# Fitting a nanobody to an XRE family transcriptional regulator

The site on this XRE family transcriptional regulator from Oxalobacteraceae posed a problem of mixed chemistry: its helices set small nonpolar patches among acidic and basic side chains. A nanobody had to cover those patches while leaving the nearby charges a partner or access to water. All structures were computed, and every outcome reflects a model's assessment of the interface rather than a measurement.

Target sequence: MSFLKDLTASPSYNPNRVLDAIIAKLDLKNDAALSRALEVAPPVISKIRHNTLPIGATILIRMHEISDYSIRELRDLMTH

Starting nanobody: EVQLVESGGGQVETGGSLRLSCQASGSISSGYLMAWFRQRPGKEREFVATIFTDIPITTYGSSVKGRFTISRDNAKSTVYLQMNSLKPEDTAVYYCYATLNSARSWGQGTQVTVSS

In silico complex, binder last:
């Protein structure tokens, strides 16, 4: 998905917002619970929060699957 | 950290309506995720609705979609939950929730009781 490369490189990119939205919608307790829901190792969530690992297509699709946010909504949540 | 105070709870008959309010202690214009949750008697807390304070994204739990509407008034630092067509199973303590940059805040809750 070419838009992910442009978006995650953008100065307006804010991955914390989308992670916090999914945590709230699924009523997850913490980042460890989020990592289990996304089926990633816990350090992956920390790296995404600190902009040392951009959200890729596989994680974006998992976010859509578990949260029912549309891809457009998830894209909008990755900025600001 | 923002502080949240819910109001508007009470008793109402089946089919009735209530509007809950959640007032934040500071400006919510900066892109908060605001949400309502509820805890029904004997059940775990469940998601009701979300709203973002700066973009037009709202989400609803399946059991309330079409009956409940979340809205905001940023000038008043307030989020609302309009609850229509209320049913006995909507009886719960309703909690306001806010998050920004991983900082999370909960209100104390307001009781809604829907009688037959």

Numbering runs sequentially along each chain, without an antibody scheme. Every replacement was in the binder, and each variant was built on and compared with the best design so far, called the reference.

## Phenylalanine in place of Thr99, arginine in place of Asn101

Both original CDR3 residues only grazed target Asp20. Predicted affinity fell sharply, and the starting design remained the reference. No reliable pose emerged to show which of the larger side chains was responsible.

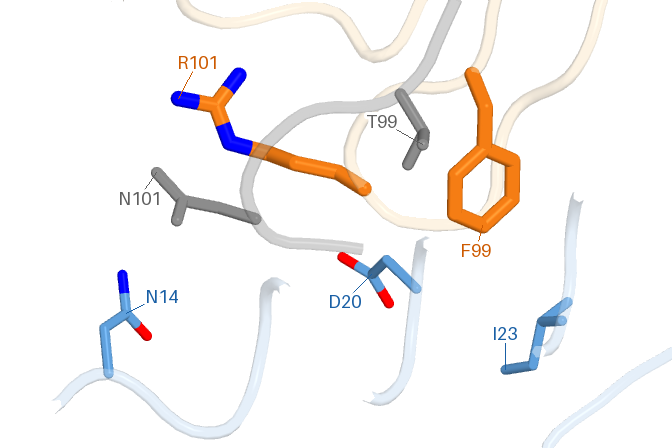
Phe99 and Arg101 (orange) are shown with the old side chains (gray) and target Asn14, Asp20 and Ile23 (blue). These views use one predicted model apiece and draw its polar contacts as dashes; the text follows the consensus of the predictions, so the two can differ.

## Serine in place of Asp54, lysine in place of Ile57

In CDR2, Asp54 formed a salt bridge with target Arg17, while Ile57 lay against target Glu73 and Leu77. The pair lowered predicted affinity and was dropped. The pose was uncertain, so lost charge pairing or nonpolar contact remained only possible explanations.

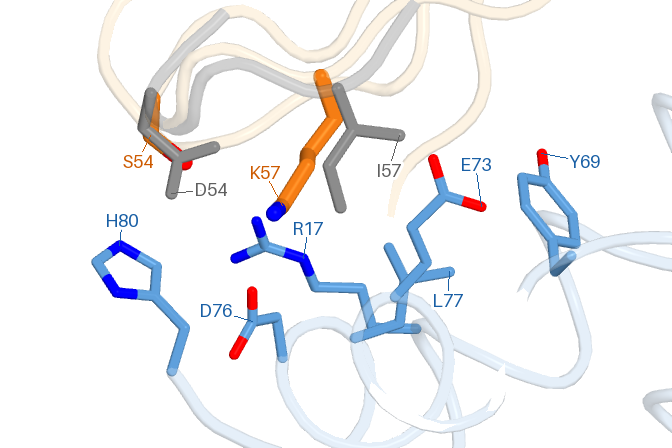
Ser54 and Lys57 are overlaid on the earlier pose, with target Arg17, Glu73 and Leu77.

## Tryptophan in place of Leu33, tyrosine in place of Thr59

Leu33 in CDR1 covered target Ala21 and Ala24, and Thr59 in CDR2 met target Lys25. A large fall in predicted affinity left the reference unchanged. The variant could not be placed with confidence, and one or both rings may have crowded the interface.

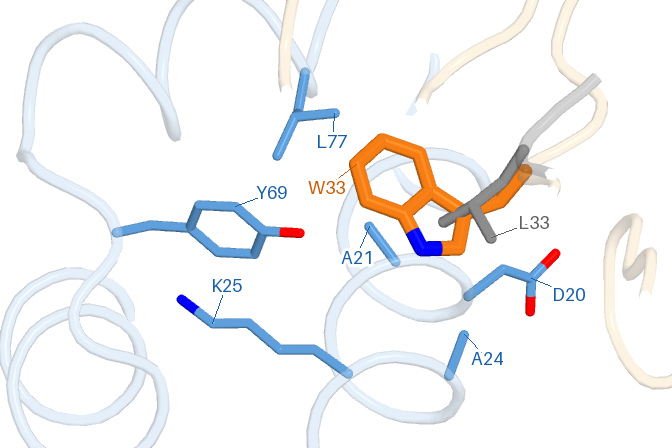
Trp33 is shown with target Ala21, Ala24 and Lys25.

## Isoleucine in place of Thr99

Thr99 made only marginal contact with target Asp20. Predicted affinity rose, and this variant became the reference. Ile99 rested against target Asp20 and Ile23, suggesting that a slightly longer, nonpolar side chain reached a patch that threonine missed. Elsewhere, binder Arg104 lost its like-charge approach to target Arg49 and paired with target Asp27.

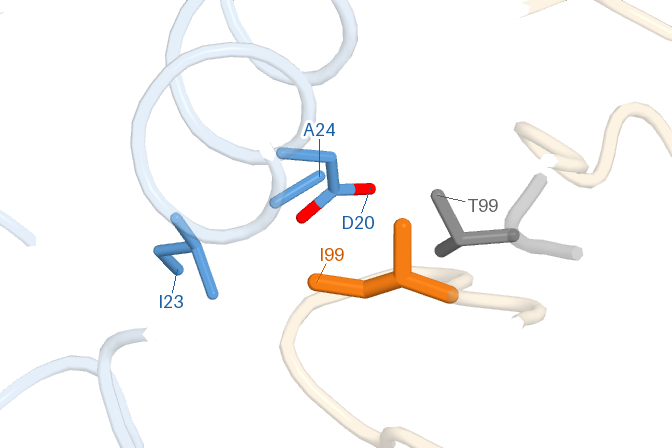
Ile99 appears with target Asp20, Ile23 and Ala24.

## Proline in place of Leu33, lysine in place of Leu100

Leu33 now touched target Ala21, while Leu100 skimmed target Asp20. Together the replacements raised predicted affinity, and both were carried forward. Pro33 met target Asp20 and Ala24, whereas Lys100 stayed peripheral. Binder Gly31 and Tyr32 gained hydrogen bonds to target Arg17 and Asn14, respectively. CDR1 may have settled more favorably, though neither replacement was tested alone.

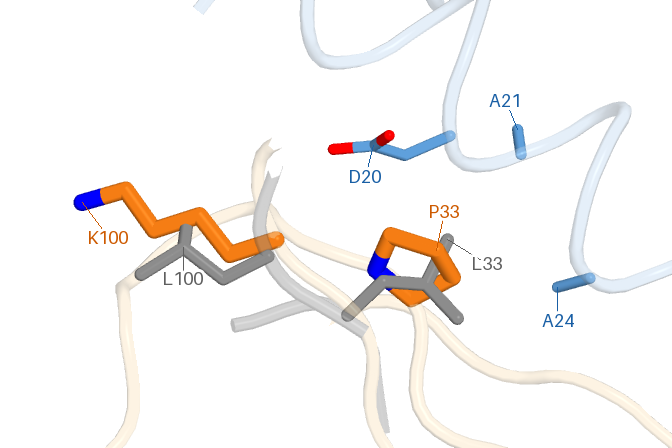
Pro33 and Lys100 are shown with target Asp20, Ala21 and Ala24.

## Valine in place of Pro33, glutamine in place of Arg104

Pro33 sat against target Asp20 and Ala24. Arg104 paired with target Asp27, touched target Lys29 and hydrogen-bonded to the target backbone at Leu28 and Lys29. Predicted affinity rose, making this the reference.

Val33 covered target Asp20 and Ala21, and Gln104 kept both backbone bonds. The salt bridge and the recently gained CDR1 hydrogen bonds disappeared. A better fit at 33 or a neutral donor beside target Lys29 could explain the gain.

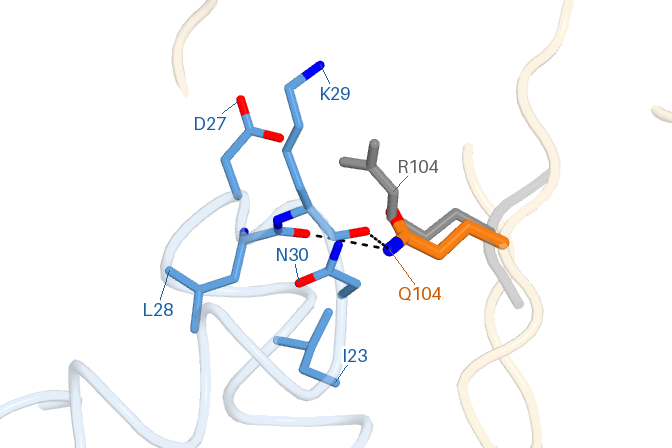
Gln104 is shown with target Asp27, Leu28 and Lys29.

## Phenylalanine in place of Ile99, glycine in place of Ser102

Ile99 contacted target Asp20 and Ile23, and the Ser102 backbone hydrogen-bonded to that aspartate. The variant was set aside after a steep fall in predicted affinity. Phe99 reached the same residues, but Gly102 made no stable contact, and binder Arg45 lost its salt bridge to target Asp27. Ring bulk, a more flexible loop or both may have been responsible.

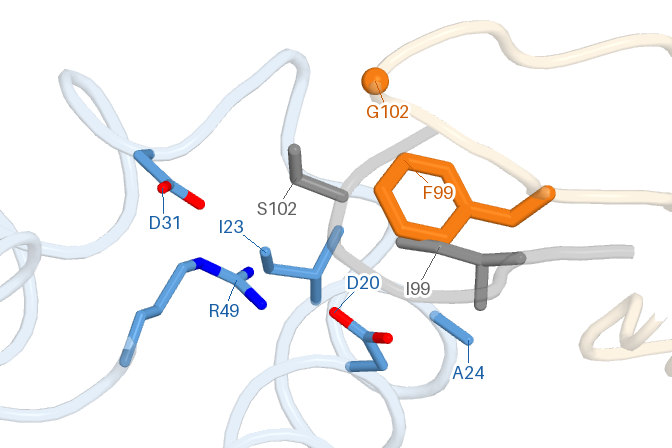
Phe99 and Gly102 appear with target Asp20, Ile23 and Arg49.

## Threonine in place of Ile99

This reversion removed the isoleucine spanning target Asp20 and Ile23. Predicted affinity fell sharply, so Ile99 stayed. Threonine retained only the Asp20 contact, supporting the inference that nonpolar contact with Ile23 mattered.

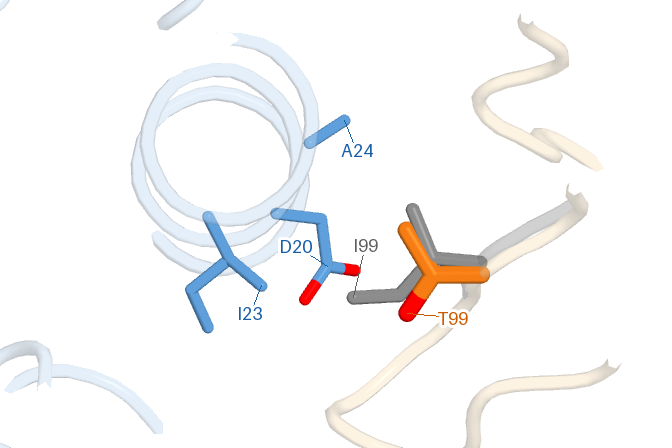
Thr99 is shown with target Asp20, Ile23 and Ala24.

## Leucine in place of Val33, glycine in place of Ile55

Val33 touched target Asp20 and Ala21, and Ile55 lay along target Arg17 and Asp76. Predicted affinity fell, and neither replacement was kept. Leu33 held only Ala21, while Gly55 had no lasting contact. Either loss of packing could have contributed.

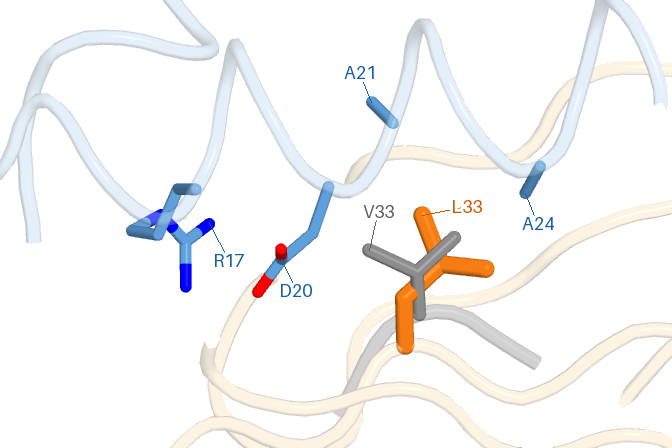
Leu33 appears with target Asp20, Ala21 and Ala24.

## Isoleucine in place of Val33, asparagine in place of Tyr97

Val33 met target Asp20 and Ala21, while Tyr97 covered target Ala24. The result was a large drop in predicted affinity, and the reference stood. Ile33 preserved valine's contacts, but Asn97 no longer engaged the target, making the shorter, polar residue the likelier cause.

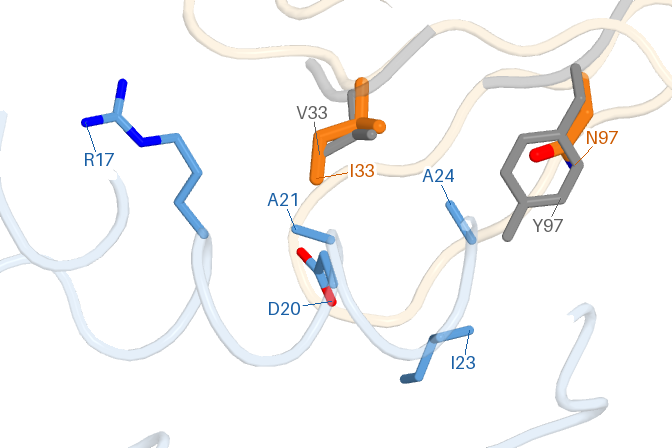
Ile33 and Asn97 are shown with target Asp20, Ala21 and Ala24.

## Histidine in place of Ser102

Ser102 hydrogen-bonded to target Asp20 through its backbone. Predicted affinity held about level, and serine was retained. His102 kept that bond, which needs no particular side-chain group, and added contact with target Arg49 without evident benefit.

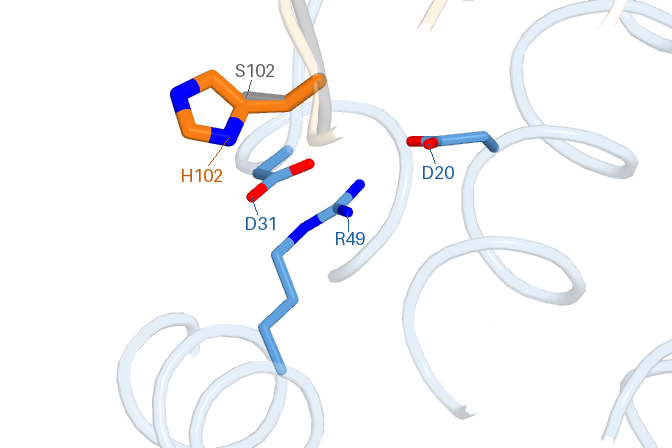
His102 appears with target Asp20, Asp31 and Arg49.

## Asparagine in place of Asp54

Asp54 paired its charge with target Arg17. Neutralizing it scarcely moved predicted affinity, and the reference was unchanged. Asn54 merely brushed target His80, while the backbone of binder Thr53 gained a hydrogen bond to target Arg17. The salt bridge was apparently dispensable or compensated for.

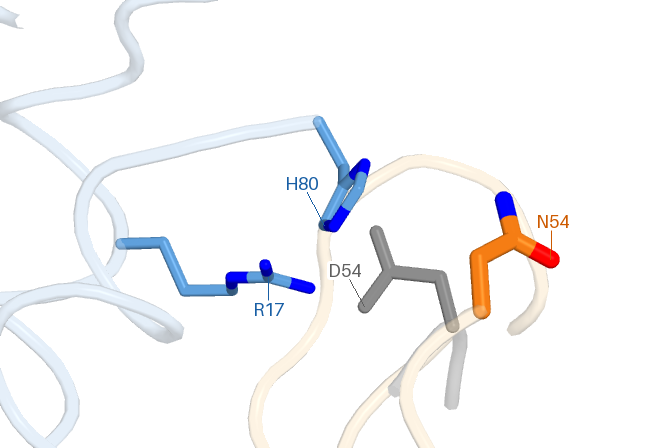
Asn54 is shown with target Arg17 and His80.

## Tryptophan in place of Asp54

Here the aspartate paired with target Arg17 gave way to a large ring. Predicted affinity was much the same, so Asp54 remained. Trp54 contacted target Arg17, Leu77 and His80 and hydrogen-bonded to the Leu77 backbone. Binder Phe52 and Ile55 lost contact with target Arg17, as did binder Ile57 with target Leu77, perhaps cancelling the gains.

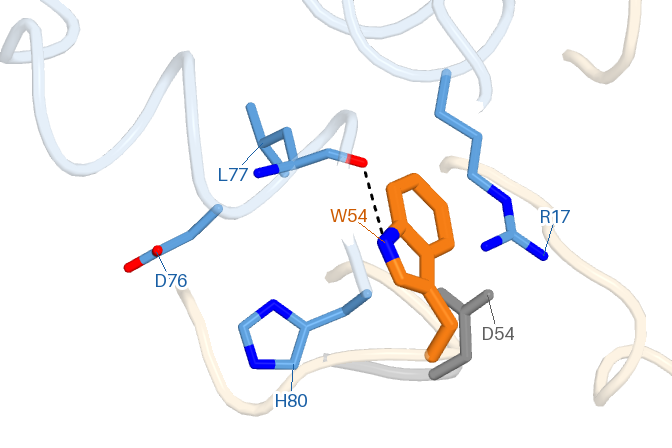
Trp54 appears with target Arg17, Leu77 and His80.

## Glutamate in place of Thr59, threonine in place of Ile99

Thr59 rested on target Tyr69, and Ile99 on target Asp20 and Ile23. Predicted affinity fell far below that of the reference, which was kept. Glu59 formed a salt bridge with target Lys25 but also approached the negative target Glu73. Thr99 again missed Ile23, and since that reversion was very costly alone, glutamate's effect stayed unresolved.

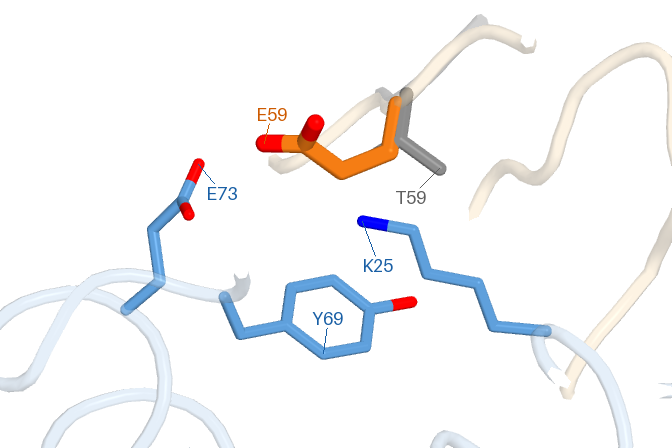
Glu59 is shown with target Lys25, Tyr69 and Glu73.

## Threonine in place of Asn101

The Asn101 backbone hydrogen-bonded to target Asp20. No appreciable change in predicted affinity followed, and asparagine stayed. Thr101 made the same bond, suggesting that the main chain did the work here.

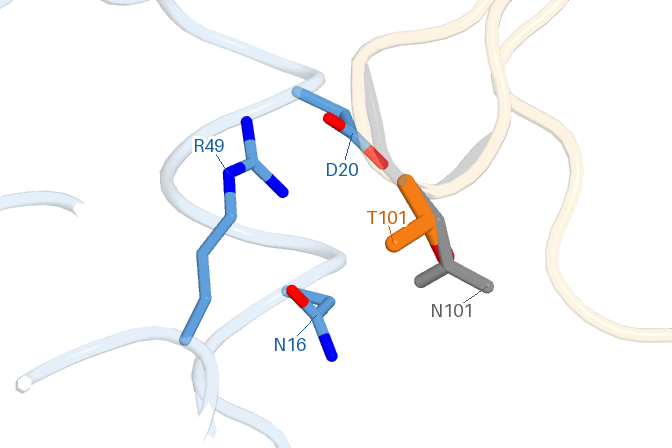
Thr101 appears with target Asn16, Asp20 and Arg49.

## Isoleucine in place of Val33

Val33 lay over target Asp20 and Ala21. With this replacement alone, predicted affinity was essentially steady, and valine was kept. Ile33 touched the same pair. This tolerance pointed to Asn97 as the cause of the earlier fall when the two were combined.

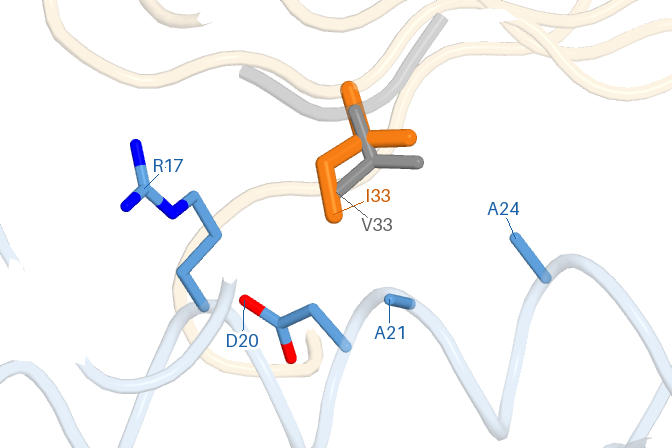
Ile33 is shown with target Asp20, Ala21 and Ala24.

## Valine in place of Ile57, histidine in place of Thr59

Ile57 contacted target Leu77, and Thr59 target Tyr69. Predicted affinity showed no clear shift, and the pair was not adopted. Val57 only grazed target Asp76 and Leu77, whereas His59 touched target Lys25 and Tyr69 and hydrogen-bonded to target Glu73. The effects may have balanced, or both may have been small.

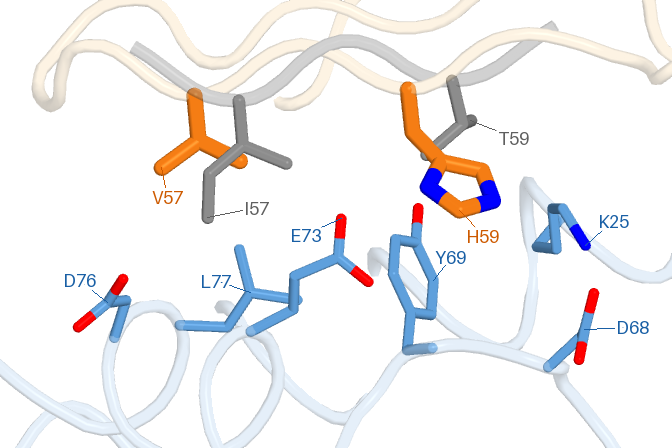
Val57 and His59 appear with target Lys25, Tyr69, Glu73 and Leu77.

## Methionine in place of Tyr97, histidine in place of Lys100

Tyr97 covered target Ala24, while Lys100 hardly reached target Asp20. The variant roughly matched the reference in predicted affinity and did not displace it. Met97 maintained the Ala24 contact, and His100 stayed marginal. Position 97 therefore seemed to need nonpolar reach more than an aromatic ring.

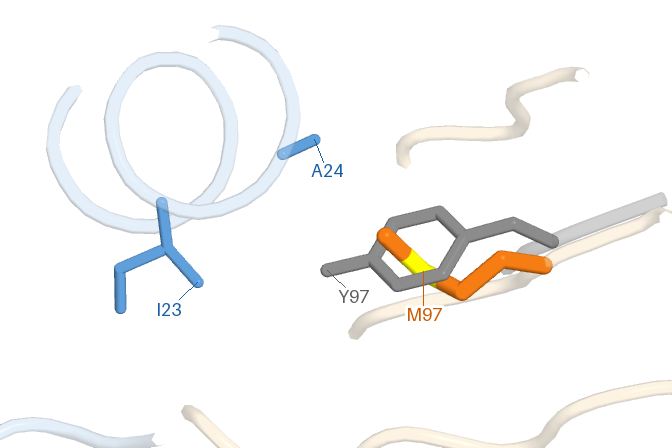
Met97 is shown with target Ile23 and Ala24.

## The design with Val33, Ile99, Lys100 and Gln104

The best design overall carried valine in place of Leu33, isoleucine in place of Thr99, lysine in place of Leu100 and glutamine in place of Arg104. Its predicted affinity was far above that of the starting nanobody, and its interface was modelled with confidence.

Final sequence: EVQLVESGGGQVETGGSLRLSCQASGSISSGYVMAWFRQRPGKEREFVATIFTDIPITTYGSSVKGRFTISRDNAKSTVYLQMNSLKPEDTAVYYCYAIKNSAQSWGQGTQVTVSS

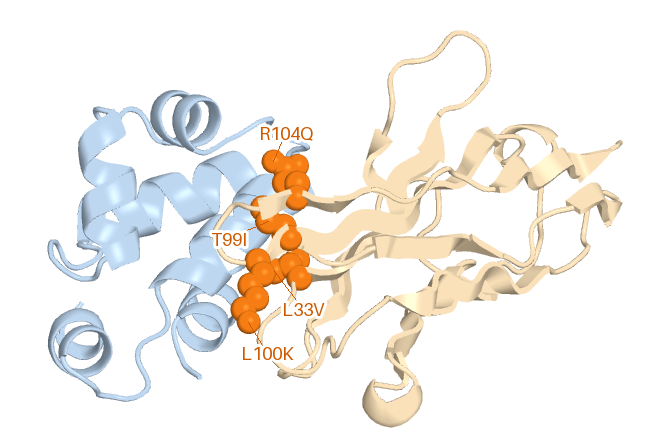
The final complex shows the target in pale blue and the binder in pale orange, with side chains changed from the start as orange spheres.

## What the predictions favored

The predictions favored fitted nonpolar side chains over the target helix from Asp20 to Ala24. The clearest case was binder Ile99, which reached target Ile23. Valine or isoleucine suited binder position 33, and tyrosine or methionine at 97 covered target Ala24.

Around this core, the backbone at binder positions 101 and 102 hydrogen-bonded to target Asp20, and binder Gln104 to the backbone of target Leu28 and Lys29. Binder Phe52, Ile55 and Ile57 together covered target Arg17, Ala21, Asp76 and Leu77. In the binder framework, Phe37 and Arg45 met target Asp27 and Phe47 met target Lys25, though these three and Phe52 were never varied. Binder positions 54, 101 and 102 each tolerated other side chains, but extra contacts at 54 or 102 brought no predicted gain.

The predictions argued most clearly against threonine at 99 and, by inference, a short polar residue at 97. Phenylalanine at 99, tryptophan at 33, lysine at 57 and glycine at 55 or 102 also warranted caution, although each was tried only alongside another replacement.